Designing a minibinder for a hexapeptide repeat transferase

The target is a hexapeptide repeat containing transferase from Methylobacterium, possibly just one domain of the protein. The binding site lies mainly along strands near its N-terminus, where greasy side chains mingle with charged ones.

Target sequence: MSDKDMHIVIESNCRFDVGEHVRLSMANIYVGPSSILRIGDRTGFTGLVHLNPVEAKAIEIGTDCSIASGVWMTTSDFHSIVTRDTGQRLNPAKPVRVGNHVWIANHATLLKGSVVGDNAIIGAHAVVTGTVPPHCVAAGNPARIVREDVTWRPDLI

The 67-residue starting binder: MKIYHLSEKVFNKILEKAKKLPKGEKRTIYYESNGRILQVDIEKDESGTLRLIFKNSSSIDKKEIDL

Folding the sequences together gives this model.
């Protein structure tokens, strides 16, 4: 499998919404049954990314985001953790939501239930498992807020 | 579970067909791979967002294949 190619795996009854001027060229995308991938206007992906909305959940990415190479997003743990007595599943799938004007740096991971607010920045190699508020930098594994009251620009000034 | 592998070339052709739609319009296209037919409902909404809905199709005349 060449890193230069887009590889898209589609199951039935799934949806892919693509805004205007989206830049997506190197991706491994798996959209599971009844699952949704949505990418807003002008969002760009600068290298190989992995986007896996499964288990009838959505990955939604807003407008004007910059998402770097090696980023992973998934709605599922791909296996069930169950109680010993009743078999009740403890780790259901959850959607992933990324707002507008979000910068996600190289090799960050957004796990099920991640919510990243507008204008937030996710540091390289961060692992997000919950909510990153707007205008914050989150970093680390698990990701923690390391700066507040910020934004970012694509240009070097 | 039905799994379809779309190359970049095929995916881009589907996107190009969707881009040509007027806003608010819908169209169905059919893609054949490995003897199976994938129905793709394409739509451009009022904001210009392209929507691709992938469905398994079981009863279509082979001469109606778009891709």
């Amino acid at each position: 499998m060449s890193d230069k190619d887009m590889h898209i795996v589609i199951e039935s009854n799934c949806r892919f919404d693509v805004g205007e001027h989206v830049r997506l060229s190197m991706a491994n995308i798996y959209v599971g049954p009844s699952s949704i991938l949505r990418i807003g206007d002008r969002t760009g992906f600068t290298g190989l990314v992995h986007l896996n909305p499964v288990e009838a959940k959505a990955i939604e990415i807003g407008t004007d985001c910059s998402i770097a190479s090696g980023v992973w997003m998934t709605t599922s743990d791909f296996h069930s953790i169950v109680t010993r007595d009743t078999g009740q599943r403890l780790n259901p799938a959850k959607p992933v939501r990324v707002g507008n004007h979000v910068w996600i740096a190289n090799h960050a991971t957004l796990l099920k239930g991640s919510v990243v607010g507008d204008n937030a920045i996710i540091g390289a190699h961060a692992v997000v498992t919950g909510t990153v508020p707007p205008h914050c930098v989150a970093a680390g594994n698990p990701a923690r807020i390391v700066r507040e009251d910020v934004t970012w620009r694509p240009d070097l000034i | 579970m039905k799994i379809y592998h779309l190359s970049e070339k095929v995916f881009n052709k589907i996107l190009e067909k969707a881009k040509k739609l007027p806003k608010g319009e819908k169209r169905t296209i059919y893609y054949e791979s490995n003897g199976r037919i994938l129905q793709v409902d394409i739509e451009k909404d009022e904001s210009g967002t392209l929507r691709l809905i992938f469905k398994n199709s079981s009863s279509i005349d082979k001469k109606e294949i778009d891709l």

All structures and effects on binding here come from computation, with nothing measured in an experiment. At the start, the binder's first strand pairs with the target's backbone at I8 and I10, and its fourth strand pairs along the target from N13 to V18. Its first helix rests against the target's M6, I8, F16 and V18. Each variant makes one mutation in the incumbent, the best design so far, and is compared with it.

1. Q: Is binding impaired by L50G? A: Yes, severely, the prediction says. Binder L50, on the fourth strand, shares a backbone hydrogen bond with target V18. With glycine there, no reliable bound structure emerges. Glycine can still make that bond, but its flexibility and missing side chain probably leave the strand poorly supported. The starting design remains the incumbent.

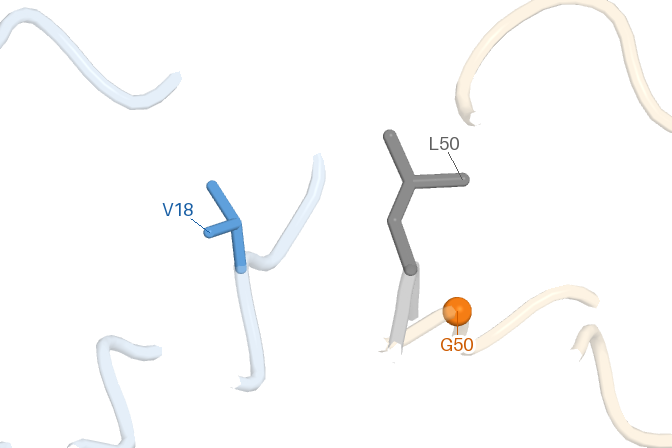
L50G near target V18, with the variant overlaid on the earlier pose; close-ups show the old side chain in gray, the new in orange and target residues in blue. Each close-up shows one of several predicted models, with close polar atoms joined by dashes; the discussion ignores those that don't recur across predictions.

2. Q: Does binding survive R51K intact? A: No, predicted binding weakens greatly. On the fourth strand, binder R51 forms a salt bridge with target D17 and lies against R15, despite the nearby positive charges of target R15 and R38. Lysine keeps the charge, yet the complex becomes uncertain. Arginine's flat guanidinium group, which can both hydrogen bond and stack, may be what suits this spot. R51 stays.

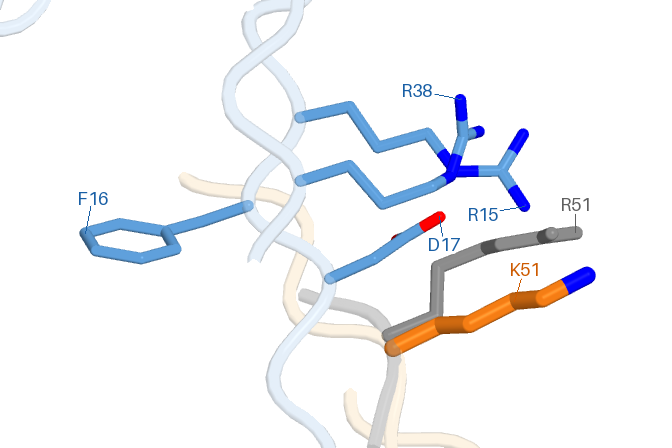
R51K with target R15, F16, D17 and R38.

3. Q: What does Y4E do to the binder's affinity for the target? A: It lowers the predicted affinity. Binder Y4, on the first strand, hydrogen bonds through its backbone to target I10. The variant sits in a different pose, with E4 only grazing target R23 and L24. Trading an aromatic ring for a charge may unsettle the original strand pairing, and the mutation is dropped.

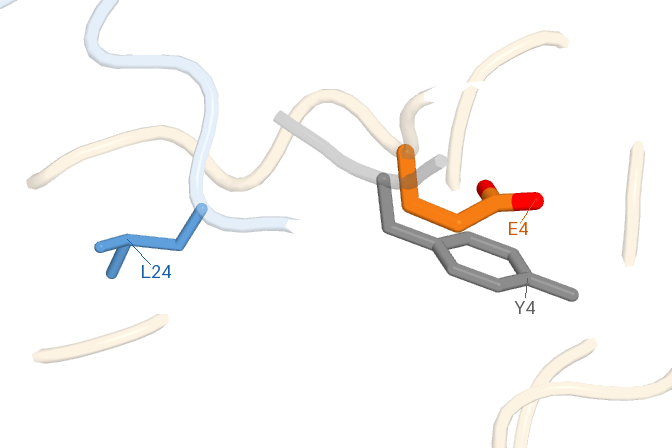
Y4E near target L24, with the old binder overlaid on the new pose.

4. Q: If you don't mind my asking, does F11W loosen the binder's hold on the target? A: Yes, the modelled hold is reduced. From the first helix, binder F11 nestles against target I8 and F16. Tryptophan keeps these contacts and reaches target V18, while binder L6 and L52 pick up packing with target I8 and F16, respectively. However, binder L15 loses touch with V18, so the larger ring may be crowding its neighbor out. Phenylalanine stays.

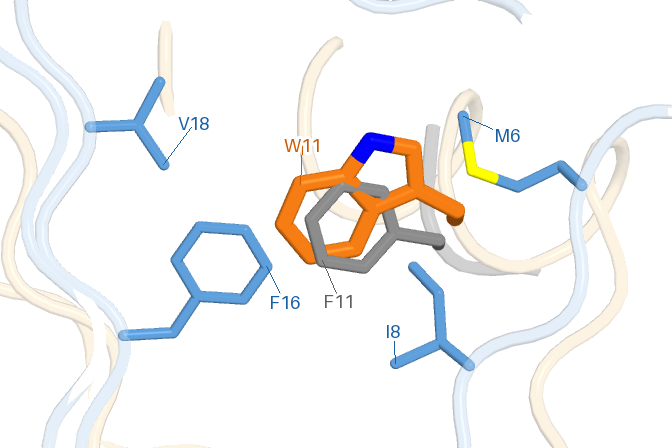
F11W among target M6, I8, F16 and V18.

5. Q: Does Y4L improve binding, or is it a liability? A: It is a major predicted liability. The first strand's backbone bond from binder Y4 to target I10 gives way to a complex that cannot be placed with confidence. Since neither glutamate nor leucine replaces tyrosine, its ring may help brace the strand, though a backbone contact alone does not explain the preference. Y4 is kept.

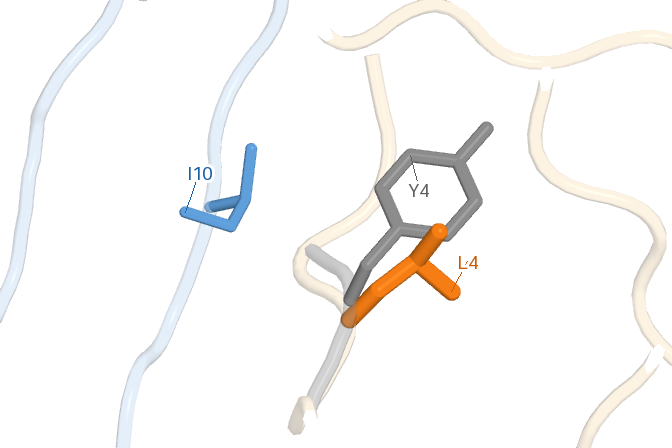
Y4L beside target I10.

6. Q: Would you estimate that L6Y improves, impairs or maintains binding? A: It is predicted to impair binding badly. Binder L6, also on the first strand, makes a backbone hydrogen bond with target I8 and leans on I10. Tyrosine yields no dependable pose, perhaps because its long ring and polar tip fit poorly among these isoleucines. The incumbent stands.

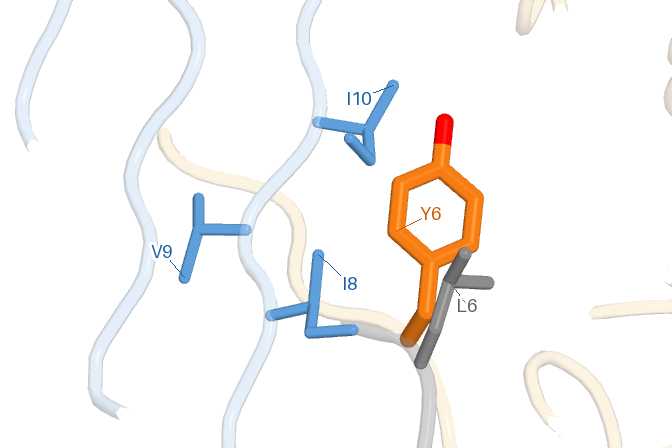
L6Y with target I8, V9 and I10, the variant overlaid on the earlier pose.

7. Q: Is binding impaired by H5F? A: No, it is predicted to be preserved. Binder H5, on the first strand, hydrogen bonds to target H7 and rests on V9. Phenylalanine gives up the hydrogen bond but still covers V9, and binder L6 gains contact with target I8. Either the bond matters little or the added packing offsets it. With no clear gain, H5 stays.

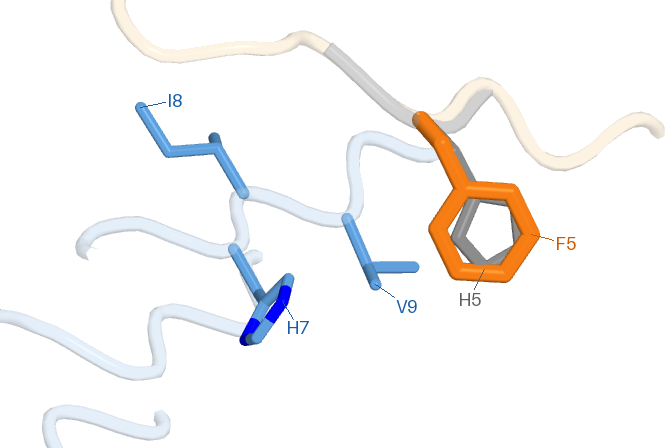
H5F alongside target H7, I8 and V9.

8. Q: Does binding survive K55L intact? A: No, it weakens in the model. Binder K55, on the fourth strand, only brushes target N13. Leucine presses more closely against it, while binder H5 loses its hydrogen bond to target H7. A greasy side chain probably earns little against a polar amide, so lysine is retained.

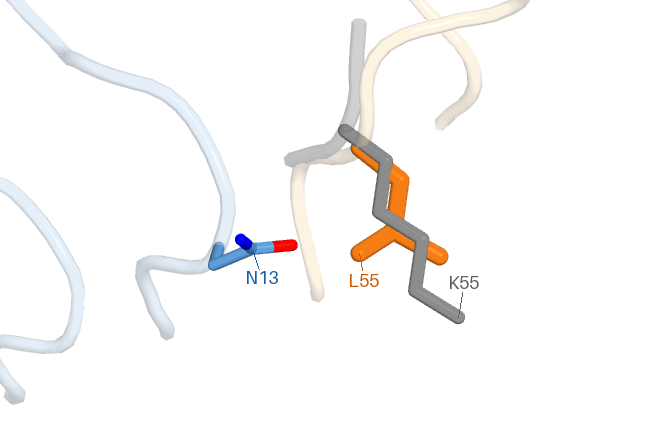
K55L next to target N13.

9. Q: What does K55F do to the binder's affinity? A: It sharply lowers the computed affinity. In place of lysine's light touch on target N13, there is no trustworthy docked arrangement. Together with leucine, this suggests that this fourth-strand position prefers a flexible, water-friendly side chain. The mutation is discarded.

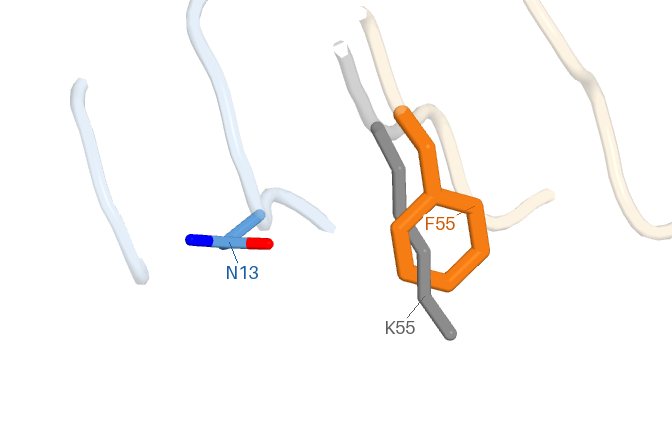
K55F next to target N13.

10. Q: May I ask whether I53P reduces the binder's grip? A: Yes, the predicted grip is far weaker. Binder I53 lies against target R15, between L52 and F54, which both pair with the target's backbone. With proline, the binding mode is unresolved. Proline lacks an amide hydrogen and restricts the backbone, so it probably distorts the fourth strand. I53 remains.

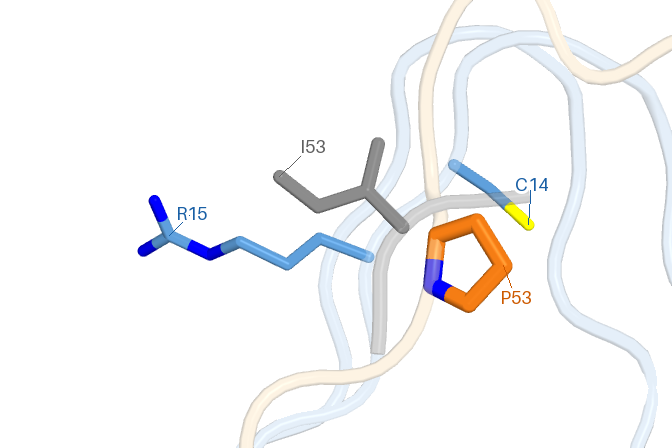
I53P with target C14 and R15, the variant overlaid on the earlier pose.

11. Q: Does E8N improve binding, or is it a liability? A: It is a liability, by the prediction. Binder E8, in the first helix, touches target M6 and sits near the similarly charged D5. Asparagine removes that apparent repulsion and still touches M6, so the contacts do not explain the loss. One possibility is that asparagine supports a helix less well than glutamate. E8 stays.

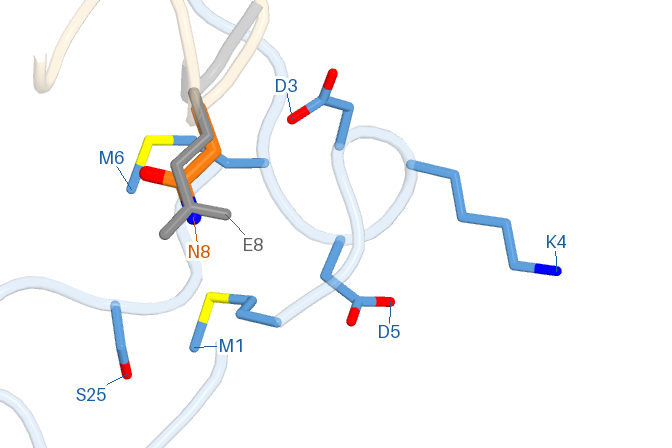
E8N with target M1, D3, K4, D5, M6 and S25.

12. Q: Is L50V likely to improve, impair or maintain binding? A: It is predicted to improve it. Valine keeps the fourth strand's backbone hydrogen bond to target V18 and, unlike leucine, also packs against that residue. Branched next to the backbone, valine favors strands and may offer the support that glycine lacked. This variant becomes the incumbent.

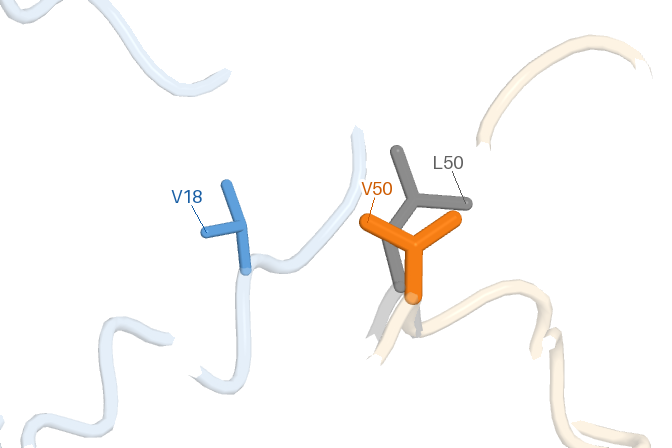
L50V beside target V18.

13. Q: With V50 in place, is binding impaired by R51K? A: Yes, heavily impaired in the model. Binder R51 still bridges to target D17 and rests on R15, and lysine again leaves no convincing complex. The same result in both backgrounds suggests that positive charge alone is insufficient. The incumbent keeps its arginine.

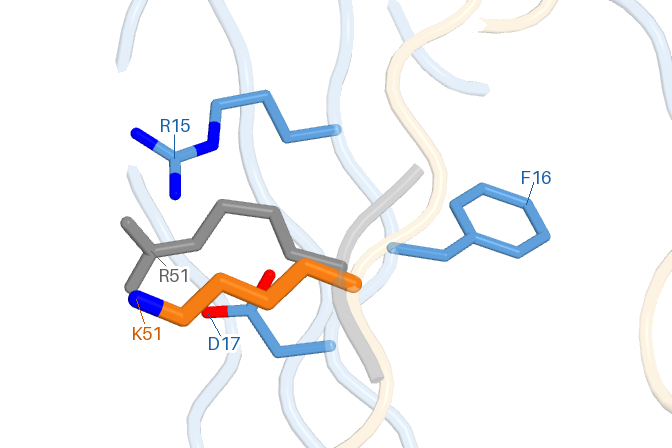
R51K with target R15, F16 and D17.

14. Q: Does binding survive L52V intact? A: No, it is expected to weaken drastically. In the incumbent, binder L52 both pairs with the backbone of target F16 and packs against it. The valine variant has no credible pose. Although valine suits strands, it may be too short to fill the space beside this ring. L52 is retained.

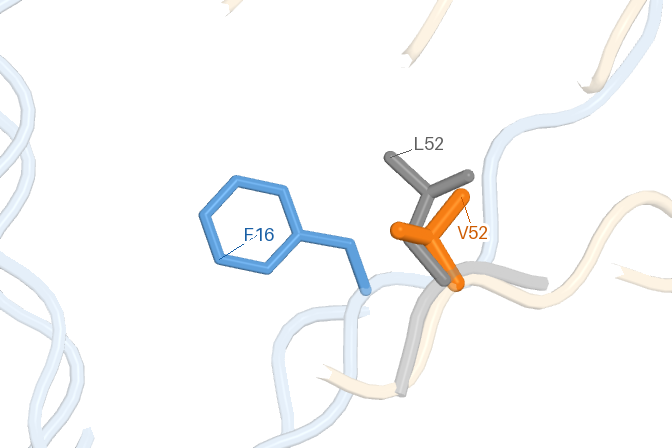
L52V beside target F16, with the variant overlaid on the earlier pose.

15. Q: What does F11Y do to the binder's affinity? A: Predicted affinity falls steeply. Binder F11 now reaches from its helix to target M6, I8 and F16, and adding just a hydroxyl makes the docking unreliable. As with tryptophan, a bigger ring bearing a polar group seems ill suited to this greasy patch. The incumbent is unchanged.

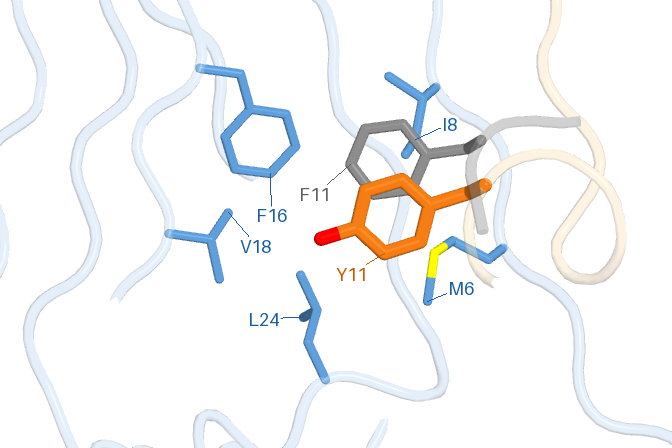
F11Y among target M6, I8, F16, V18 and L24.

16. Q: Forgive my asking, but does I3K reduce the binder's hold? A: No, the modelled hold becomes firmer. Binder I3, in the loop before the first strand, contacts target E11. Lysine keeps that contact and extends to target V9 and Y30. Its long chain probably supplies useful packing, and its charge may complement E11, though no salt bridge is seen. K3 joins V50 in the new incumbent.

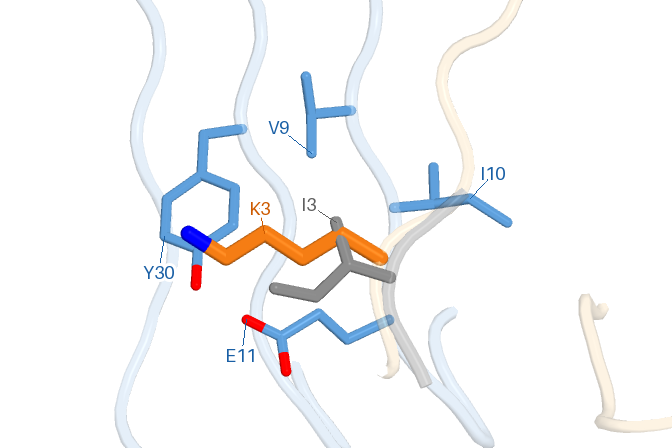
I3K with target V9, I10, E11 and Y30.

17. Q: Does N56S improve binding, or is it a liability? A: Neither; it is predicted to be about neutral. At this fourth-strand position, asparagine and serine both just skim target S12, so a swap between small polar residues plausibly matters little. Binder T49 loses contact with target D17, without evident cost. N56 stays.

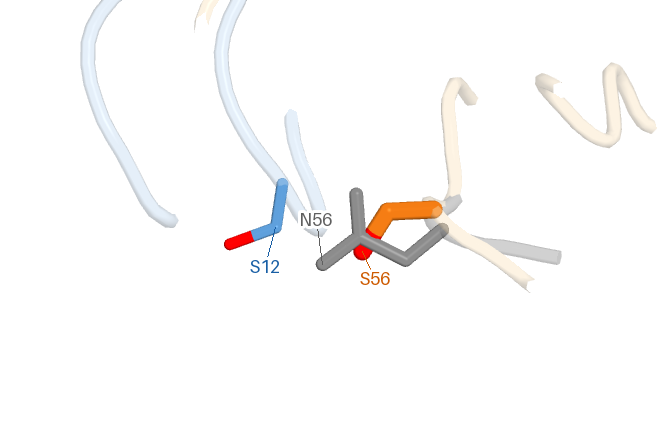
N56S near target S12.

The best design overall carries L50V and I3K, and is predicted to bind far better than the start, with a confidently modelled interface.

Final sequence: MKKYHLSEKVFNKILEKAKKLPKGEKRTIYYESNGRILQVDIEKDESGTVRLIFKNSSSIDKKEIDL

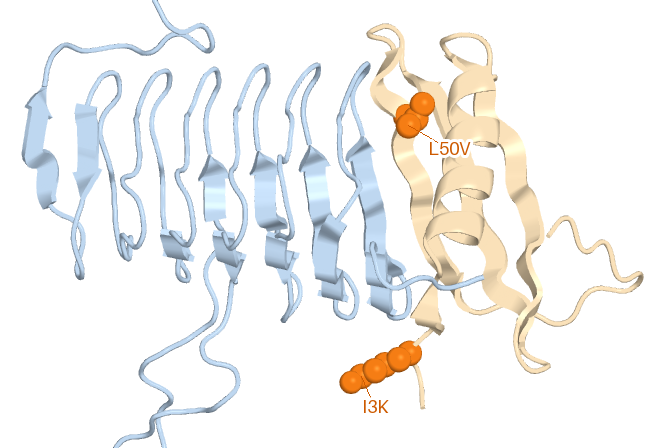
The final complex, with the target in pale blue, the binder in pale orange and side chains that differ from the start as orange spheres.

What does this target want? The predictions favor a binder that pairs strands with target I8 and I10 and along N13 to V18, and covers the hydrophobic side chains there. On the binder's first strand, they favor tyrosine at 4 and leucine at 6, preceded by a lysine at 3 that reaches target V9, E11 and Y30. On the helix, they favor glutamate at 8 and phenylalanine at 11, against target M6, I8 and F16. The fourth strand does best with valine at 50 against target V18, arginine at 51 for D17, leucine at 52 against F16 and isoleucine at 53 against R15. Binder L15 and F54 also contribute packing, but were never varied.

Binder positions 5 and 56 each tolerate the one substitution tried. The predictions argue against glycine or proline in the pairing stretch of the fourth strand, bulkier side chains at 6 or 11, and greasy ones at 55. They also caution against assuming that a similar residue will do, whether lysine for R51 or valine for L52.